Researcher: The target is a Dabb family protein from Cytophagales: MKSRRKFLNRLILALPLSYLPFVGTAQLKAKSRMIHQVFFWLNDDTSFEEFKAATKKLGSIGSVKEFKMGTPAPTEARDVVDSSYDLALNMVFDSLEDQNAYQVDPIHLKFIEQHADKWKEVKVYDFVLE

The starting nanobody, numbered sequentially, is: EVQLVESGGGLVQTGGSLRLSCTASGSFSDSSYMGWYRQVPGTQYELVAGIISEDKVLYEDSVKGRFTISRDNAKNTLYLQMNSLKPEDTGMYYCAGIISHGGRASWGQGTQVTVSS

Predicted complex (target, then binder):
């Protein structure tokens, strides 16, 4: 029955996972993705709008699957909430290899060359989606 | 703050070879991202080859098997061996990287590679 199971498995990969017992398992076959989060604290004399516009160009890098940017949300003040940053990025990569390709992309290197003197602090959190 | 200086460009016939060198004015760290980039007039920069981490090297698809990137940390020098050159390899070649102890990107001035048919 191995050849029949292999044949059915190829059909399952082409269709939704409706064959499985309905236990929220659709993501079990997804490749590990990673999130690259960046938080900037800008110098007082940095134009926020110019910096935001320059940073947005990072989203055009081909290995970036999703690119979002934002500012601190106006949630209630709590000790565990750090709202002191100026700009946040959230980037999704399909693999560590794709994040590595982002790091050496000429758009990314040019961004660092042109704009690294515009922030007083940057923090990066890289994590794998489970 | 770290300066990168390229050399080894020039005019070469199709099928020929060139070896580019990039010497840094300061010491490299093991965590530096370093690479060779090229620009053909009227186009954007493209990565040719890069050393991402200790053992991870990337090549643009059109240069795989023809070009070899390497690095000599004792000499603070990055190399690009370019074999089987084609006219489409013509362009300005730049050494660039992120020097981890400084956190800044550095780009060299470029060296011209011209491949004649």
């Amino acid at each position: 029955m191995k050849s029949r199971r292999k044949f059915l498995n190829r059909l399952i990969l082409a269709l939704p996972l409706s064959y499985l017992p309905f236990v929220g398992t659709a993501q079990l076959k997804a490749k590990s993705r990673m999130i690259h989060q960046v938080f900037f604290w800008l110098n007082d004399d940095t134009s926020f709008e110019e910096f935001k516009a320059a940073t947005k160009k990072l989203g055009s890098i081909g290995s970036v699957k999703e690119f979002k940017m934002g500012t601190p949300a106006p949630t209630e003040a709590r000790d565990v909430v750090d709202s002191s940053y100026d700009l946040a990025l959230n980037m999704v990569f399909d693999s560590l290899e794709d994040q590595n390709a982002y790091q050496v992309d000429p758009i990314h290197l040019k961004f660092i060359e042109q704009h690294a003197d515009k922030w007083k602090e940057v923090k990066v959190y890289d994590f794998v989606l489970e | 703050e770290v300066q990168l200086v390229e050399s080894g460009g020039g005019l070469v016939q199709t099928g020929g070879s060139l070896r580019l060198s990039c010497t840094a004015s300061g010491s490299f760290s093991d965590s530096s991202y370093m690479g060779w980039y090229r620009q053909v007039p009227g186009t954007q920069y493209e990565l040719v080859a890069g050393i991402i981490s200790e053992d991870k090297v990337l090549y643009e698809d059109s240069v795989k098997g023809r070009f070899t990137i390497s690095r000599d940390n004792a000499k603070n020098t990055l190399y690009l061996q370019m074999n089987s050159l084609k006219p489409e390899d013509t362009g300005m070649y730049y050494c660039a990287g992120i020097i981890s102890h400084g956190g800044r990107a550095s780009w060299g001035q470029g060296t011209q590679v011209t491949v004649s048919s």

Modeller: Every structure and outcome here is computed, and none is measured.

Researcher: The first mutant carries I52→N, K56→S and A105→G. Binder I52 packs against target N100 and V104, K56 grazes E97 and N100, and A105 meets I112 and E113. What's the verdict?

Modeller: Very unfavourable, with much weaker predicted binding. No reliable pose emerges, perhaps because two nonpolar contacts are stripped back together.

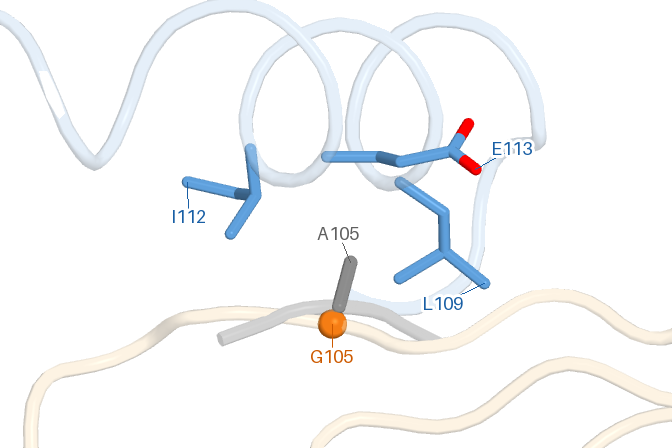
A105→G on the starting pose near target L109, I112 and E113, with old side chains gray, new ones orange and target residues blue. Only one of the repeated predictions is pictured each time, with dashes for its possible hydrogen bonds; the discussion ignores those that don't recur across predictions.

Researcher: What's the expected effect of Y33→W, A96→M and R104→Q? Y33 rests on target Q103 and V104, while A96 brushes L109 and R104 brushes I112.

Modeller: Expected to diminish binding sharply. The placement is uncertain; the bulkier tryptophan and methionine may crowd the interface.

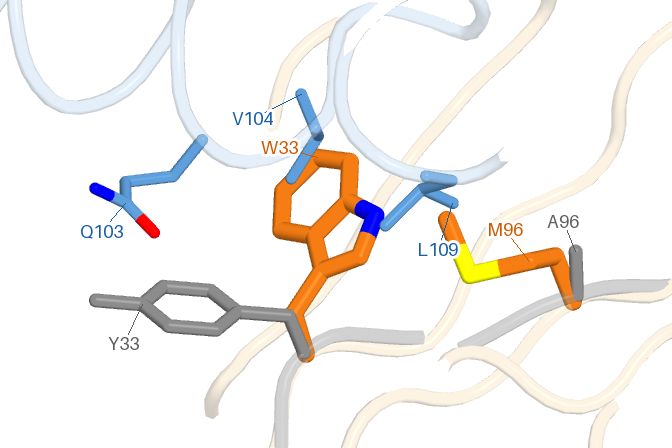
Y33→W and A96→M on the starting pose, near target Q103, V104 and L109.

Researcher: With Y33→F, L58→P and G103→L, would binding strengthen? Besides Y33's contacts, L58 grazes target V104 and G103 grazes I112.

Modeller: No, predicted binding stays about the same. F33 packs on target V104 and L109, P58 loses touch and L103 makes only glancing contacts. The tyrosine hydroxyl seems dispensable.

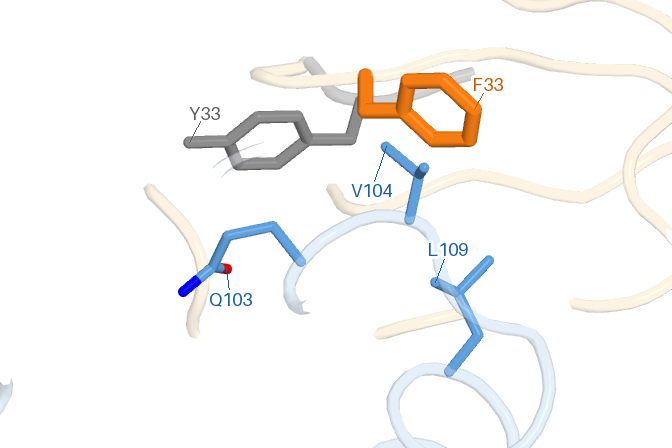
Y33→F beside target Q103, V104 and L109.

Researcher: And I52→N, L58→Y and R104→Y, replacing the packing on target N100 and V104 and light touches on V104 and I112?

Modeller: Very unfavourable in the prediction, with no dependable pose. Polar asparagine may be a poor partner for the target's valine.

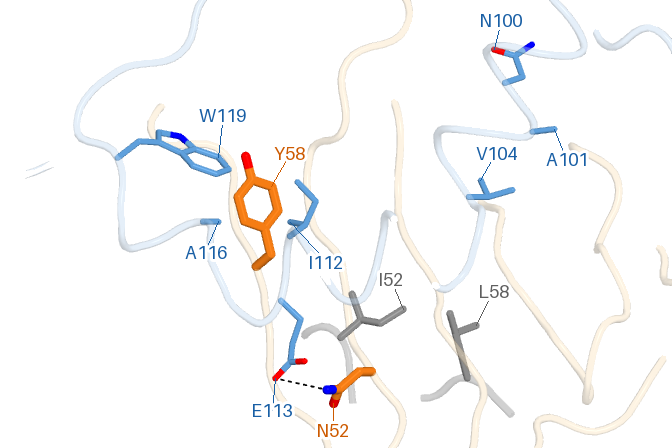
I52→N and L58→Y, with target residues including N100, A101 and V104.

Researcher: What should I expect from I52→N and A105→G with V57→P? The first two pack against the target; V57 has no steady contact.

Modeller: Much weaker predicted binding, again without a trustworthy pose. I52→N is common to three such mutants, though never tested alone.

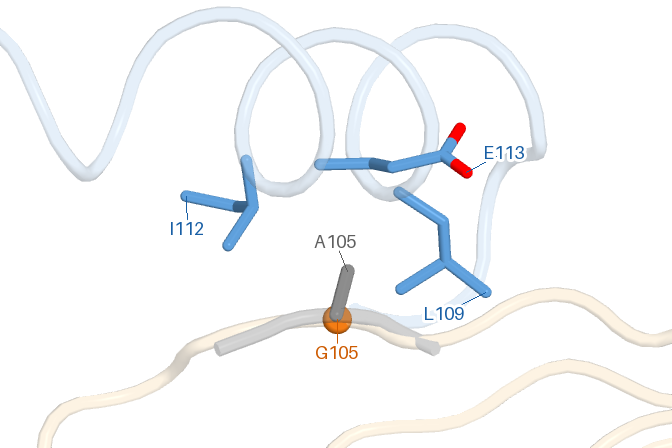
A105→G on the starting pose, near target L109, I112 and E113.

Researcher: Would Y33→P, E54→N and G103→Y strengthen binding? Y33 covers target Q103 and V104, E54 has no regular partner, and G103 skims I112.

Modeller: Yes, it's predicted to get stronger, and this becomes the working design. P33 keeps target Q103, N54 stays clear, and Y103 brushes I112 and A116. These sparse contacts don't explain the gain.

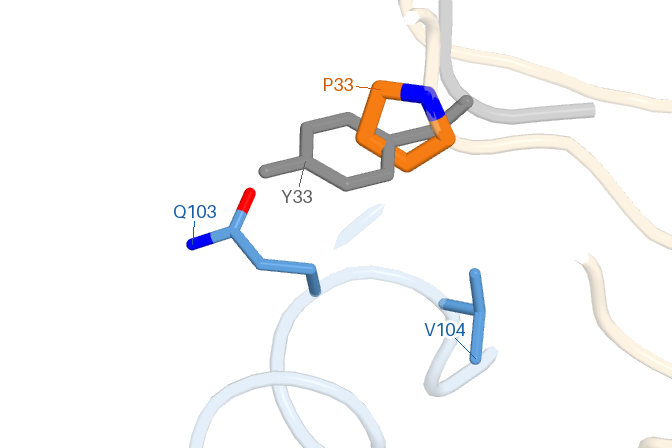
Y33→P beside target Q103 and V104.

Researcher: What's the verdict on I52→F, K56→T and H101→S? I52 now packs only on target N100, K56 grazes it, and H101 has no steady contact.

Modeller: Favourable: predicted binding improves, and all three carry forward. The pose shifts, F52 spans target N100, Q103 and V104, and P33 gains V104. T56 and S101 touch little or nothing, so the broad ring lying against the helix is the likeliest contributor.

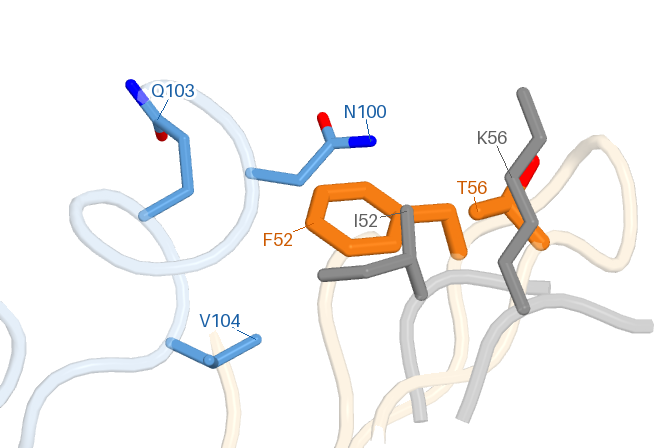
I52→F and K56→T near target N100, Q103 and V104.

Researcher: What's expected of G50→R, G97→T and I98→K? The glycines lightly touch target V104 and L109 respectively, and I98 packs on I112.

Modeller: A steep drop in predicted binding, with no settled pose. Two long, charged side chains probably suit this nonpolar patch badly.

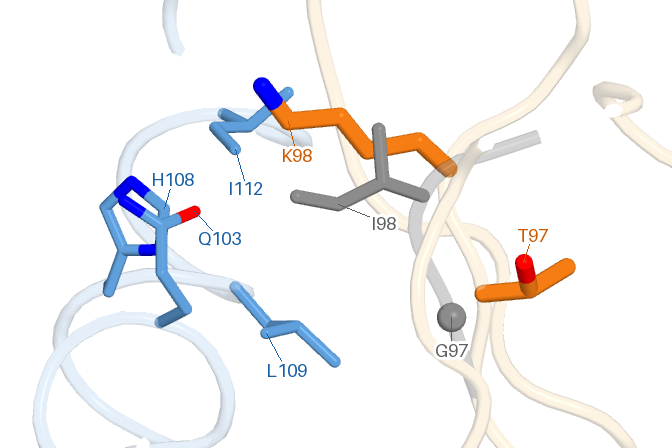
I98→K and G97→T on the working design's pose, near target H108, L109 and I112.

Researcher: Would F28→I, S31→F and L58→R strengthen binding? Only L58 has steady contacts, with target N100 and A101.

Modeller: Yes, the prediction improves, making this the working design. R58 keeps both contacts and adds a salt bridge to target E97. That plausibly helps, though I28 and F31, still off the interface, could act indirectly.

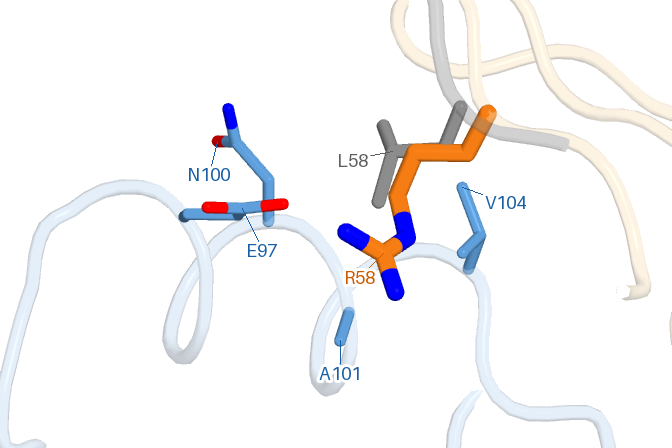
L58→R among target E97, N100, A101 and V104.

Researcher: How about P33→Q, G50→L and R104→Q? P33 sits on target Q103 and V104, G50 skims V104, and R104 skims I112 and A116.

Modeller: Very unfavourable, with far weaker modelled binding. L50 packs on target V104, but Q33 makes only faint contact, binder Y37 loses V104, and F52 loses N100 and Q103. Leucine may wedge its neighbours away.

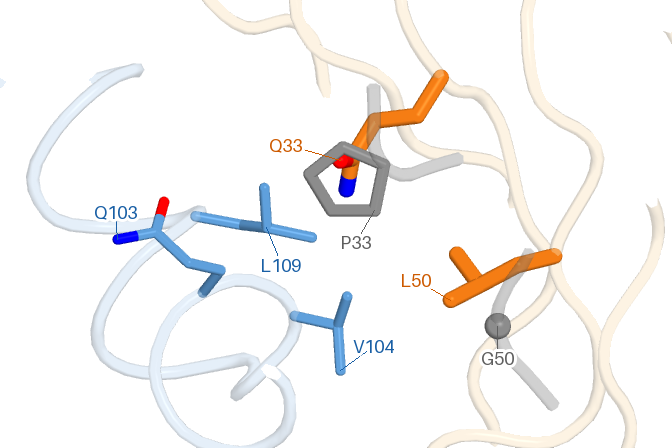
P33→Q and G50→L near target Q103, V104 and L109.

Researcher: What's the expected effect of G50→D, F52→L and I98→R? G50 borders target V104, F52 covers N100, Q103 and V104, and I98 meets L109 and I112.

Modeller: Expected to diminish binding greatly. No convincing pose remains, perhaps because charges arrive at nonpolar sites as the ring disappears.

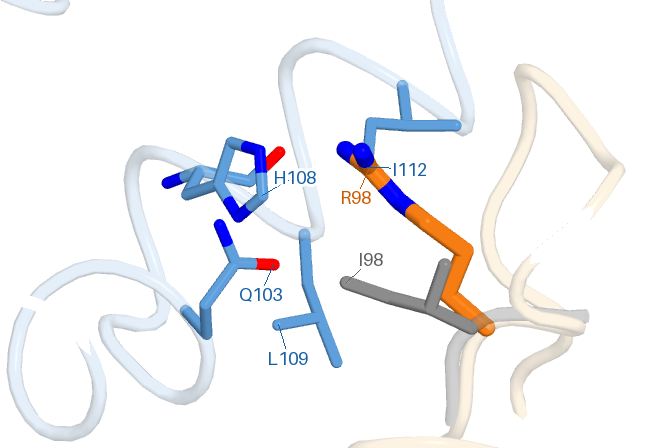
I98→R on the working design's pose, near target H108, L109 and I112.

Researcher: Would P33→T, I98→A and G102→V strengthen binding? P33 packs on target Q103 and V104, I98 on L109 and I112, and G102 brushes W119.

Modeller: No, it's predicted to weaken instead. T33 keeps only target V104, V102 loses contact, and F52 slips off Q103. Alanine at 98 seems too short to pack against L109 and I112.

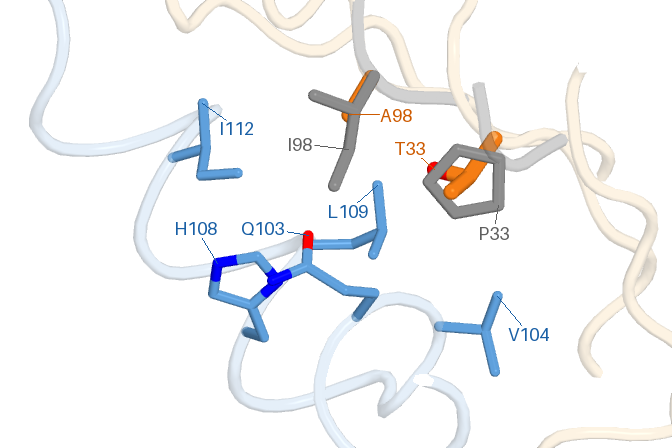
I98→A and P33→T near target Q103, V104, L109 and I112.

Researcher: Your verdict on R58→F, Y103→R and R104→G? R58 pairs with target E97, and R104 contributes light touches. Y103 by now hydrogen-bonds to H108 and packs on I112, W119 and V122.

Modeller: Unfavourable, with weaker predicted binding. F58 touches target E97 without a salt bridge, and R103 hydrogen-bonds to the W119 and K120 backbone. Those bonds apparently don't make up for the lost packing and charge pair.

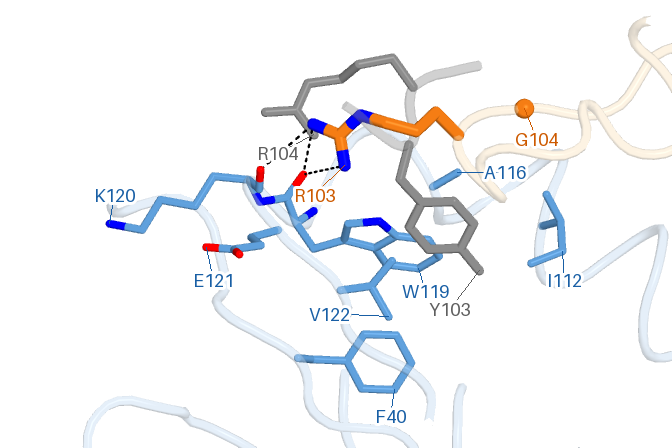
Y103→R and R104→G near target I112, W119, K120 and V122.

Researcher: What should F52→Y, Y103→F and R104→L do? F52 lies across target N100, Q103 and V104, Y103 bonds to H108 amid nonpolar neighbours, and R104 grazes I112 and A116.

Modeller: They're expected to diminish binding. Y52 hydrogen-bonds to the target's N100 backbone but loses Q103, while F103 retains only V122. The hydroxyl at 103 may help seat that ring.

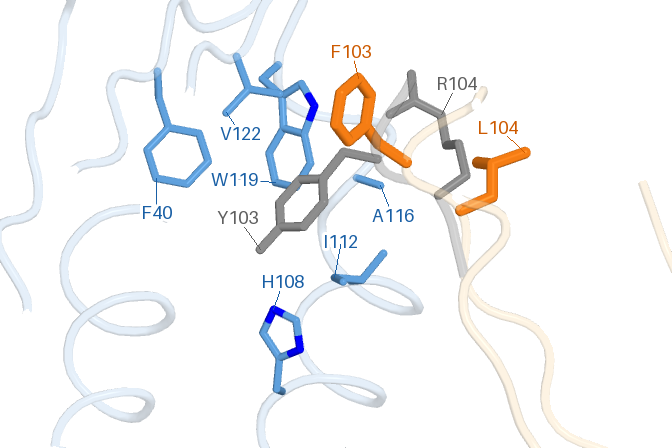
Y103→F and R104→L near target H108, I112, W119 and V122.

Researcher: Would R58→K, I98→R and R104→N strengthen binding? They replace the salt bridge to target E97, packing on L109 and I112, and light touches on I112 and A116.

Modeller: No, predicted binding weakens. K58 keeps only target A101, so positive charge doesn't guarantee the bridge. R98 hydrogen-bonds to Q103 but gives up L109, probably a poor exchange.

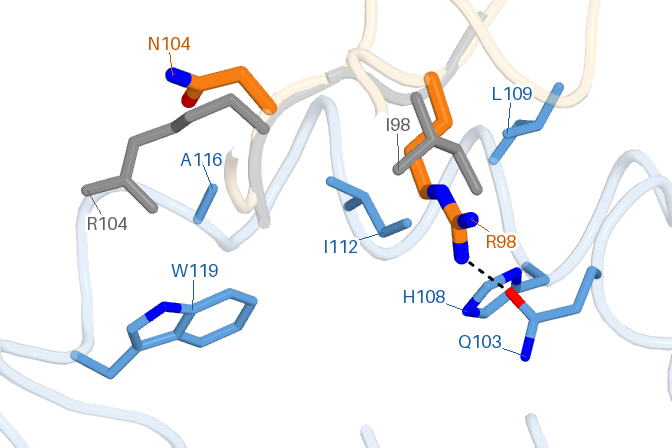
I98→R and R104→N near target Q103, L109, I112 and A116.

Researcher: And T56→L, R58→Q and G102→P? T56 skims target N100, R58 bridges to E97 and packs on N100 and A101, and G102 skims W119.

Modeller: Neutral, with predicted binding about unchanged, so the working design stays. Q58 keeps the packing and hydrogen-bonds to the target's E97 backbone, which may substitute for the bridge. P102 loses contact, and Y103 loses H108 and V122, so even that hydrogen bond seems nonessential.

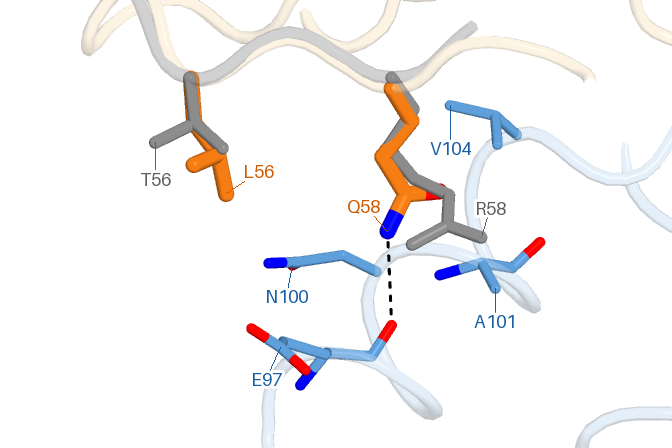
R58→Q and T56→L near target E97, N100 and A101.

Researcher: What's expected of G50→A, T56→S and Y103→K? G50 grazes target V104, T56 grazes N100, and Y103 engages H108, I112, W119 and V122.

Modeller: Weaker predicted binding. A50 packs on target V104, but F52 loses Q103, S56 drifts clear and K103 merely brushes its neighbours. Flexible lysine probably can't replace the ring's flat surface.

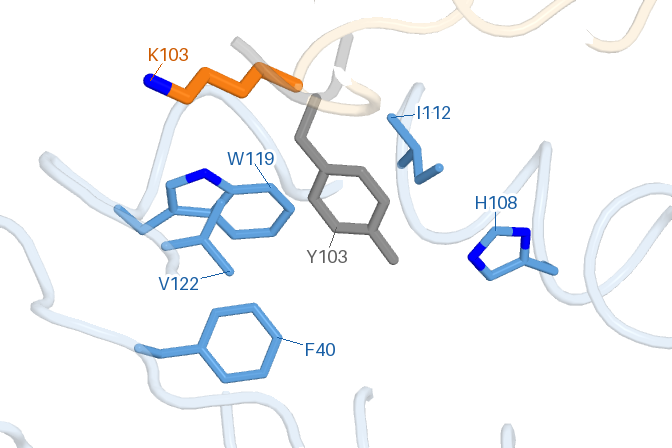
Y103→K near target H108, I112, W119 and V122.

Researcher: Would G50→H, F52→Y and G97→Q strengthen binding? The glycines skim target V104 and L109, and F52 covers N100, Q103 and V104.

Modeller: No, it's predicted to weaken greatly. H50 packs on target V104 and Y52 bonds to the N100 backbone, but P33 loses Q103 and V104, and I98 loses I112. Bulk at 50 again seems to displace other contacts.

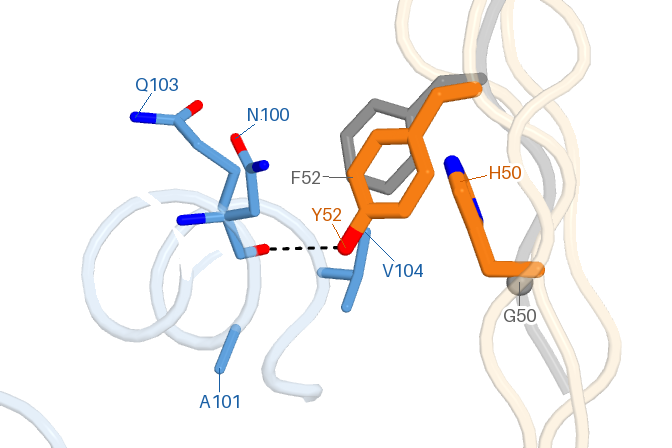
F52→Y and G50→H near target N100, Q103 and V104.

Researcher: Which design comes out best, and what does this target want?

Modeller: The working design completed by F28→I, S31→F and L58→R has a confident modelled interface and far stronger predicted binding than the start: EVQLVESGGGLVQTGGSLRLSCTASGSISDFSPMGWYRQVPGTQYELVAGIFSNDTVRYEDSVKGRFTISRDNAKNTLYLQMNSLKPEDTGMYYCAGIISSGYRASWGQGTQVTVSS

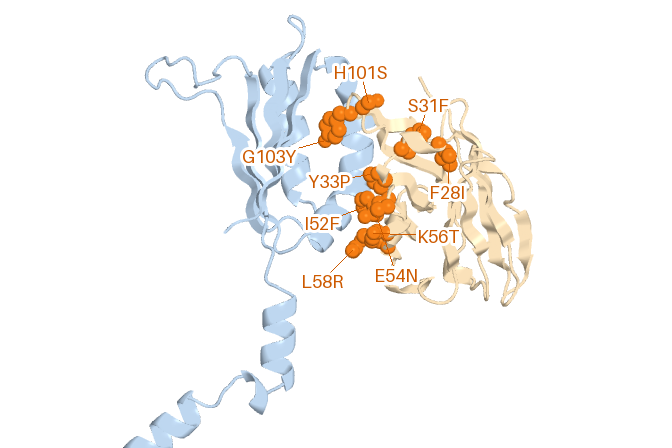
The final complex, target pale blue and binder pale orange, with side chains changed from the start as orange spheres.

Modeller: The predictions favour nonpolar packing along the target's helical surface. Binder P33, L47 and F52 surround target V104, and Y37 hydrogen-bonds to its backbone. I98 covers target L109 and I112, while Y45, A105 and W107 together cover P106, K110 and E113.

At the edges, they favour tyrosine at binder 103, against target H108, I112, W119 and V122, and arginine or perhaps glutamine at 58, reaching target E97.

Since mutations always come in groups, the cautions are inferences. The predictions favour keeping glycine at binder 50 and phenylalanine at 52, and avoiding charge or a short side chain at 98, or the loss of tyrosine at 103.